# Designing a minibinder for an acyl-CoA dehydrogenase family protein

The target is an acyl-CoA dehydrogenase family protein from Alphaproteobacteria.

Target sequence: MRATPDFDFALTESAQMIREVTARFADEQIAPLAAKADAEDWFPRAELWPAMGELGLHGITVEEEWGGLGLGYLDHVIAVEEVSRASASIGLSYGAHSNLCVNQVRRWGTDDQKRRYLPKLVSGEHLGALAMSETGAG

Starting binder sequence: MSFSQLVRLAQKVNERLSDGSEDAFVVGIEDEDGTLYFIVTKGDDSYTYEADVDDNLEIIVLRRVD

Modelled complex:
Amino acid sequence: MRATPDFDFALTESAQMIREVTARFADEQIAPLAAKADAEDWFPRAELWPAMGELGLHGITVEEEWGGLGLGYLDHVIAVEEVSRASASIGLSYGAHSNLCVNQVRRWGTDDQKRRYLPKLVSGEHLGALAMSETGAG
Amino acid sequence: MSFSQLVRLAQKVNERLSDGSEDAFVVGIEDEDGTLYFIVTKGDDSYTYEADVDDNLEIIVLRRVD
């Protein structure tokens, strides 16, 4: 069987939808690029980020007023898992964009900063990367 | 360019633009035909910088464009 029926039925409706949408995108669009990305040390931003944004994947937990899906953190974790299954490196990049950058702006930004930054991060027009200054450790 | 290289460039932009009173943070990166743009927050303000980068990941030019 493709998956155990009991596991699938244990997920919320939103989690099942996110898994199905993300798994299809990962199989069809991410996996074909994974070998090239590894071989050439290439991040396929233009090929993937806008398309993932169109599916809502960059803003799963972001409020709808900023262009997000307004869903839960479990839904986001499931998306990270499905992306990572197709490519670990793209999964890491996705987690950095969506969790470490988008979520930081969502949680700590003023309303003006959220209005200014979140729509393009959620759409994938902008790549959000963890870009903190080093503070002396290391 | 790899993802880790983009993150490192963003960190260099943060360091170059931060001063003793306010930290600068890259909140977004845009790549247009090999030209990198960094969207930077400093305090309550936002700035866009264009960067020219060499093959050693050194920022040759960092200029404000907005």

All structures and binding changes described here are predictions, not measurements.

## N14L

Which direction does binding move with the binder substitution N14L?

Result: Downward, in the prediction. The binder's N14, in its first helix, hydrogen-bonds to the backbone of target A131. Leucine cannot make that bond, and the mutant has no reliable modelled pose. The starting binder may depend on this polar contact, and it remains the best design so far.

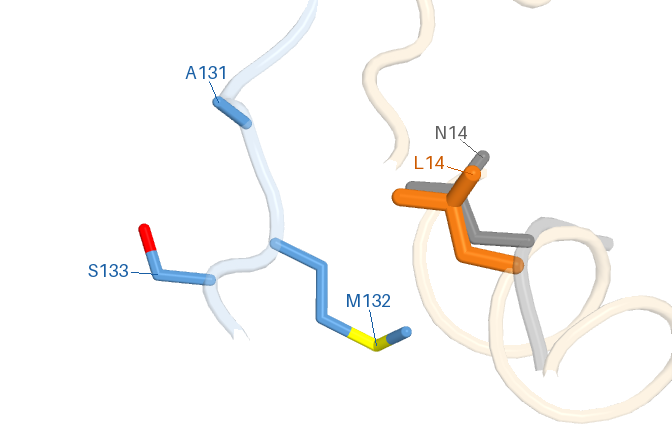
N14L near target A131, M132 and S133, with the old side chain gray, the new one orange and target residues blue. The close-ups each come from a single predicted structure, whose polar contacts are dashed; the text counts only contacts that most of the models share.

## F3D + Q11H + S46N

True or false: F3D + Q11H + S46N weakens binding.

Result: True, predicted binding is much weaker. No convincing pose emerges. Binder F3 normally rests against target F43, S93, A96 and L127, a largely nonpolar patch likely to disfavor aspartate. Binder S46 contacts target R116 and hydrogen-bonds to Y117, while binder Q11 only grazes the target. The blame cannot be divided among the substitutions.

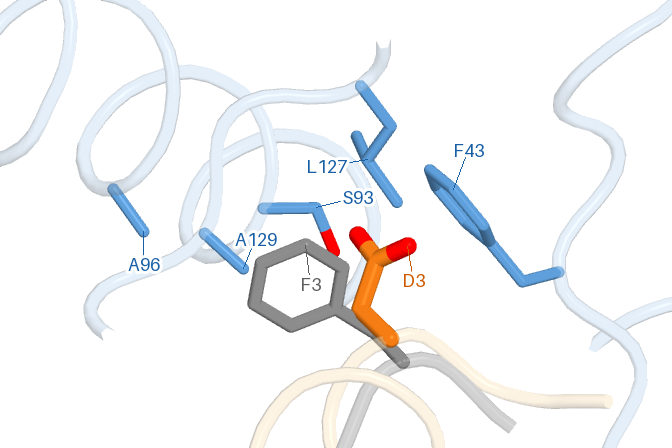
F3D laid onto the earlier design's pose, near target F43, S93, A96 and L127.

## F3M

Predict the consequence of F3M for target engagement.

Result: Much weaker engagement is expected. Methionine keeps position 3 hydrophobic, yet the mutant finds no dependable placement. With the binder seated as it is here, the flat ring may fit against target F43 and L127 in a way that a flexible chain cannot.

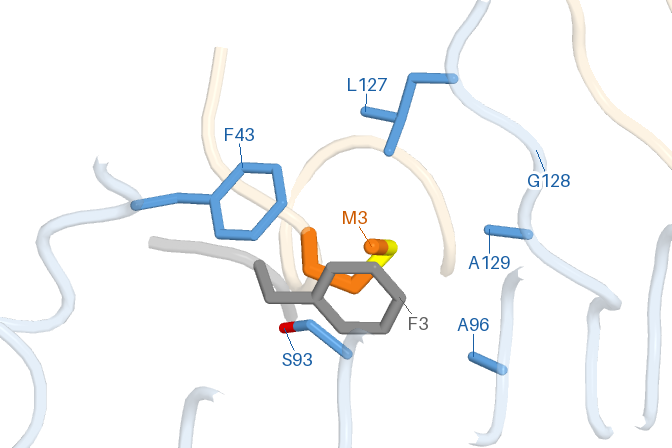
F3M near target F43, S93, A96 and L127.

## F25Y

Which direction does binding move with F25Y?

Result: Nowhere; predicted binding stays about flat. F25, in the binder's first strand, only brushes target A131. Tyrosine reaches target S133, and binder V27 gains a backbone hydrogen bond with target A129. These additions bring no clear benefit, so F25 stays.

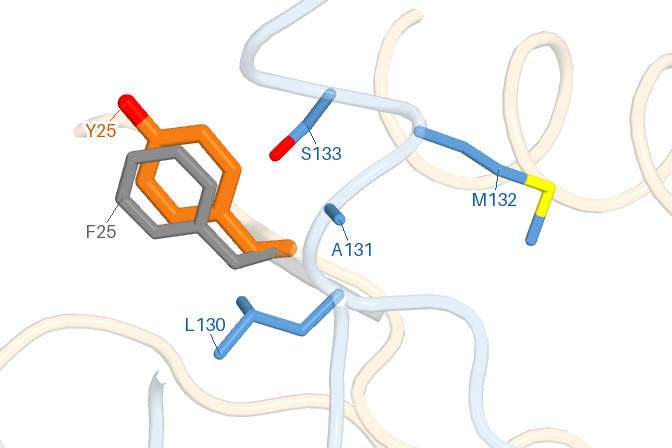
F25Y beside target L130, A131, M132 and S133.

## L6A + I39V + S46W

True or false: L6A + I39V + S46W weakens binding.

Result: True, it is predicted to become far weaker. The mutant lacks a credible pose. Binder L6 lies against target F43 and L127, and binder I39 against target Y117 and H126. Shortening both could leave gaps, while tryptophan at position 46 might crowd target R116 and Y117. Any of these may contribute.

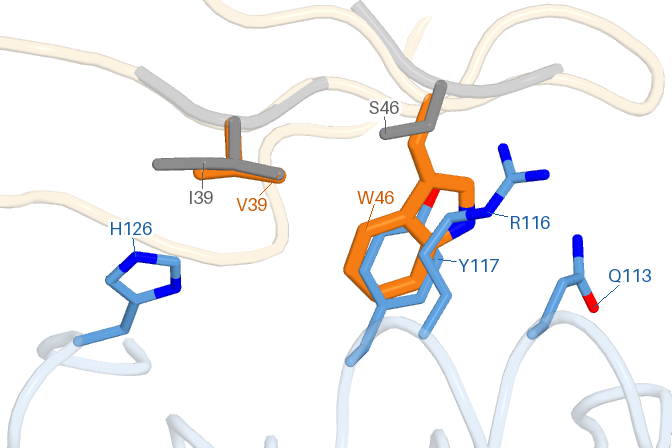
S46W and I39V laid onto the earlier design's pose, near target Q113, R116, Y117 and H126.

## Q5E + I39W + T41S

Predict the consequence of Q5E + I39W + T41S for target engagement.

Result: The expectation is far weaker engagement. Again the placement is uncertain. Binder Q5 has no lasting target contact, but I39 and T41, on the second strand, both touch target Y117. A much larger side chain beside a smaller one may spoil that fit, though neither is tested alone here.

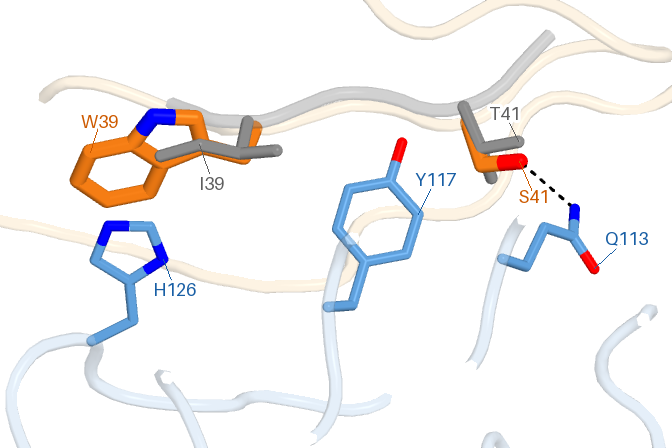
I39W and T41S near target Q113, Y117 and H126.

## I39F

Which direction does binding move with I39F?

Result: Downward, as computed. This mutant isolates position 39, and it too has no trustworthy pose. Phenylalanine is hydrophobic like isoleucine, so shape is the likelier problem beside target Y117 and H126. The starting binder is still the best design so far.

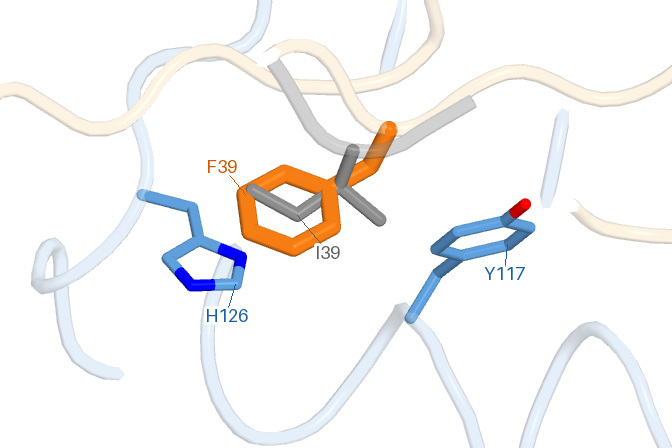
I39F beside target Y117 and H126.

## E30Q + E32P

True or false: E30Q + E32P weakens binding.

Result: False, predicted binding becomes much stronger. Binder E30, in the first strand, leans on target H126. Q30 instead hydrogen-bonds to target R45 through both backbone and side chain, and pairs its backbone with target L127. In the following loop, binder E32 has no stable contact, whereas P32 rests on target E125. Removing negative charges near that glutamate may help, as may proline's stiffness, but their effects are not separated.

The whole pose shifts. Binder L6 gains target G128 and A129, and binder D23 hydrogen-bonds to target T135. Meanwhile binder S2 leaves target D41, and binder F3 leaves target F43 and L127. This mutant becomes the best design so far.

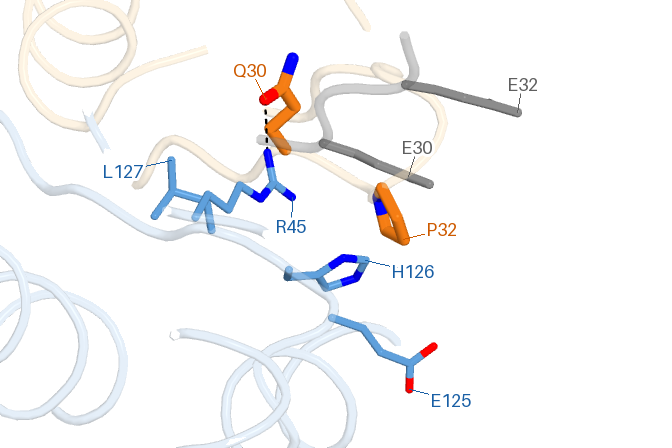
E30Q and E32P near target R45, E125, H126 and L127.

## D23E + A24G

Predict the consequence of D23E + A24G for target engagement.

Result: Little or no change is expected. In this binder loop, E23 trades the hydrogen bond to target T135 for simple packing. G24 keeps the backbone bond with target S133, which needs no side chain. Binder F25 gains target W108 while binder V27 loses target Q104. The exchanges may cancel, and neither substitution is kept.

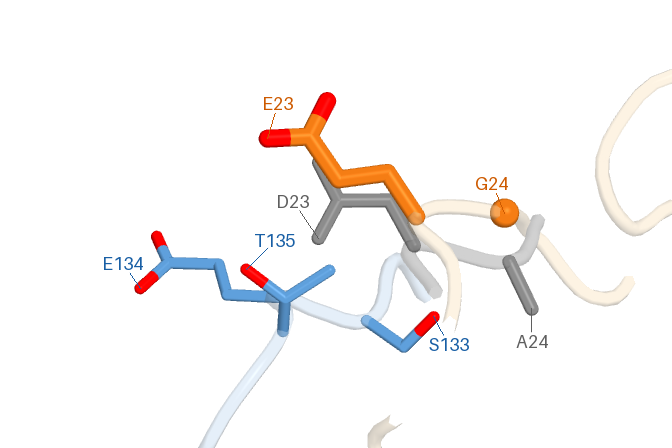
D23E and A24G near target S133, E134 and T135.

## P32R + I39M + I59V

Which direction does binding move with P32R + I39M + I59V?

Result: Sharply downward, according to the prediction. No reliable pose is found. Arginine might seem a good partner for target E125, but it removes the proline's rigidity. Methionine replaces the branched I39, which now sits against target Q113 and Y117. Binder I59 has no regular target contact. The first two substitutions are the likelier causes, though neither is isolated.

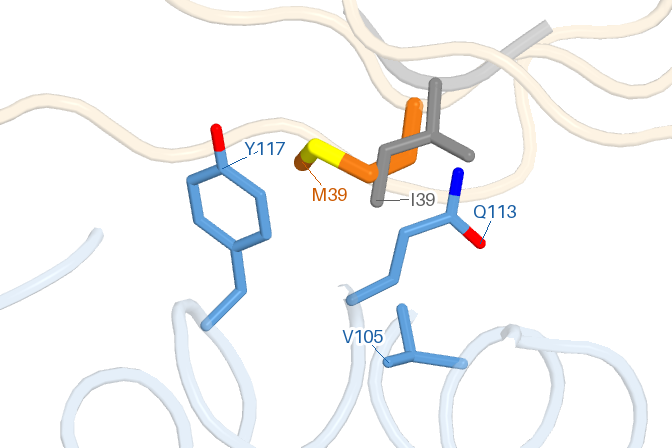
I39M laid onto the earlier design's pose, near target V105, Q113 and Y117.

## V7M + N14L + Y47Q

True or false: V7M + N14L + Y47Q weakens binding.

Result: False, it is predicted to become stronger. In the shifted pose, binder N14 no longer bonds to target A131 and only skims M132 and S133. L14 packs against target A131 and M132, so leucine plausibly adds hydrophobic contact without the cost it carried earlier.

Binder positions 7 and 47 touch the target only lightly before and after, and the credit cannot be assigned to one substitution. Although binder D23 loses its bond to target T135 and binder V27 loses target Q104, this becomes the best design so far.

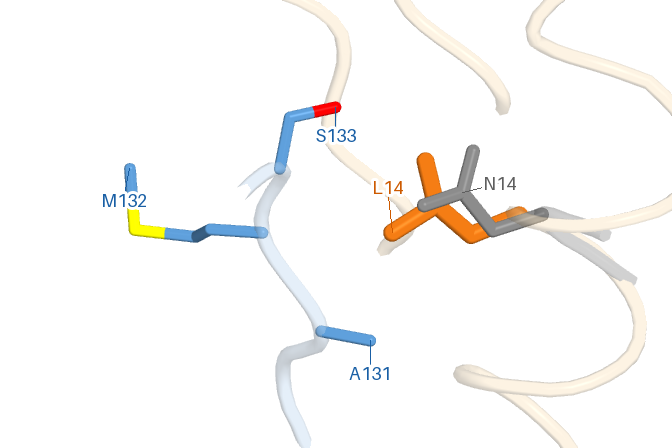
N14L beside target A131, M132 and S133.

## F3M

Predict the consequence of F3M for target engagement in the best design so far.

Result: Stronger engagement is expected. Binder F3 now touches target S93, A96 and A129. M3 keeps these and also reaches target F43, H97, L127 and G128. Binder M7 settles onto target A129, and binder V27 regains target Q104.

The same substitution is very costly in the starting binder, where the ring already reaches F43 and L127. In the new pose, a flexible chain apparently recovers surface that the ring has left. M3 is carried forward.

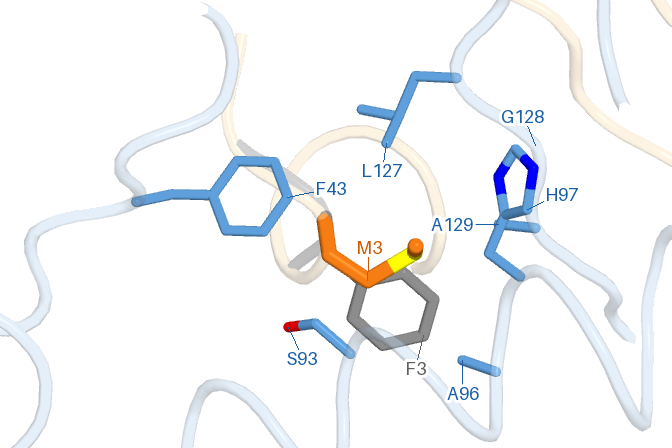
F3M among target F43, S93, A96, H97, L127, G128 and A129.

## V26I + Y37F

Which direction does binding move with V26I + Y37F?

Result: Downward, in the model. Binder I26 keeps valine's backbone bond with target A131 and adds side-chain contact there, but binder L14 loses its hold on that same alanine. The larger residue may simply displace its neighbor. Binder F37 still touches target Y117, although a cost from losing the hydroxyl cannot be excluded.

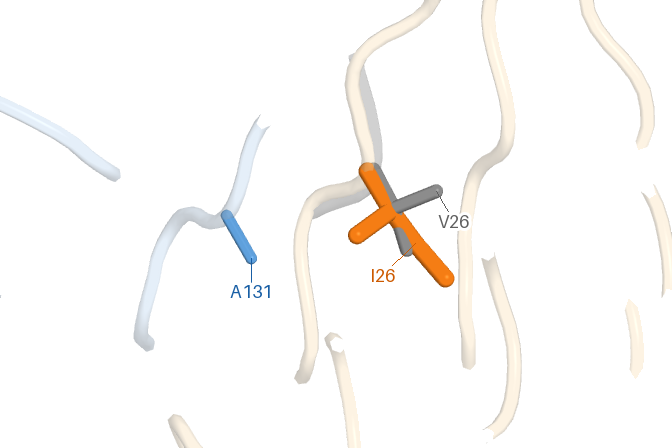
V26I beside target A131.

## E22K + I29W

True or false: E22K + I29W weakens binding.

Result: True, computed binding is far weaker. Binder K22 turns a glancing loop contact into packing and a backbone hydrogen bond with target T135. Binder I29 nestles against target Y117, L121 and H126; W29 adds a hydrogen bond to H126 but loses L121.

Binder V27, Y37 and I39 also lose target Q104, Y117 and Q113, respectively. The bulky ring may pry this region apart, outweighing the new bonds, though it is not tested alone.

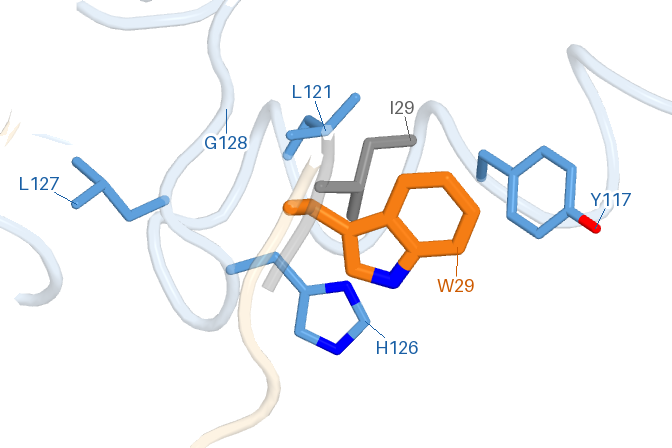
I29W near target Y117, L121, H126, L127 and G128.

## V26L

Predict the consequence of V26L for target engagement.

Result: Weaker engagement is expected. The backbone bond with target A131 survives. Binder D23 and D31 gain target T135 and H126, while binder I39 and T48 lose target Q113 and Y117. These distant changes do not clearly explain the decline, but together with V26I it suggests that position 26 prefers the smaller valine.

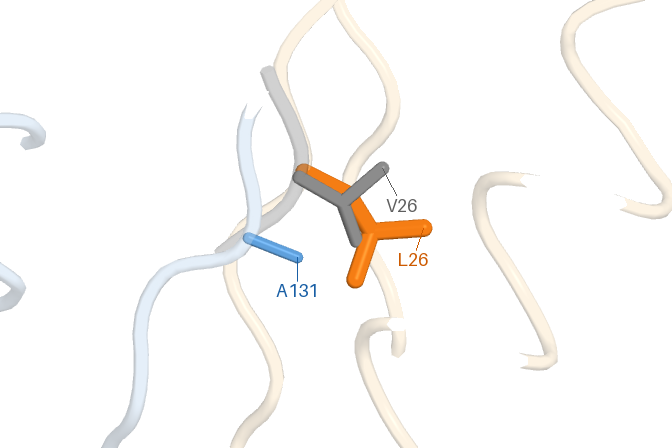
V26L beside target A131.

## S4D

Which direction does binding move with S4D?

Result: Essentially nowhere, by prediction. S4, in the binder's first helix, makes only faint contact with target D41. Aspartate puts a like charge nearby without a clear penalty, perhaps because water screens it at the interface's edge. S4 stays.

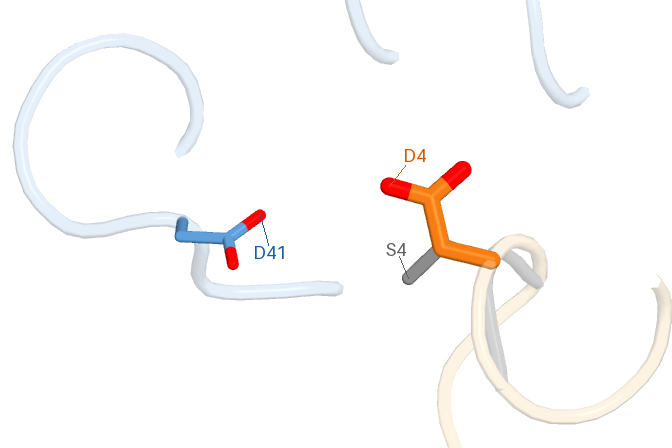
S4D near target D41.

## What this target wants from a binder

The best design overall carries F3M + V7M + N14L + E30Q + E32P + Y47Q. Its predicted binding is far stronger than the starting binder's, and its interface is modelled with confidence.

Final binder sequence: MSMSQLMRLAQKVLERLSDGSEDAFVVGIQDPDGTLYFIVTKGDDSQTYEADVDDNLEIIVLRRVD

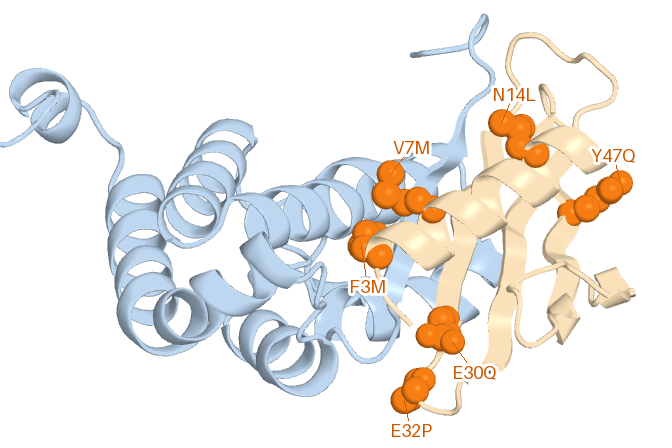
The final complex, with the target pale blue, the binder pale orange and side chains that differ from the start as orange spheres.

The predictions favor a binder strand running along the target's exposed backbone, with binder A24, V26, G28 and Q30 hydrogen-bonding to target S133, A131, A129 and L127. They also favor the pairing of neutral, polar Q30 at target R45 with rigid P32 at target E125.

Hydrophobic side chains flank this strand. On the binder's helix, flexible M3 fills the patch around target F43, A96 and L127, L6 and M7 cover target A129, and L14 covers target A131 and M132. On the binder's sheet, F25 and V27 meet the target helix bearing Q104, V105 and W108, while I29, Y37, I39 and T48 gather around target Y117.

The predictions favor keeping valine at binder position 26 and isoleucine at 29 and 39, and avoiding extra bulk there. The evidence is most direct for 26 and 39. Charge at position 3 also looks risky, whereas the substitutions tried at 4, 23 and 24 matter little. Methionine at 3 and leucine at 14 are favored only in designs with the shifted pose, so each side chain has to be judged by where the binder holds it.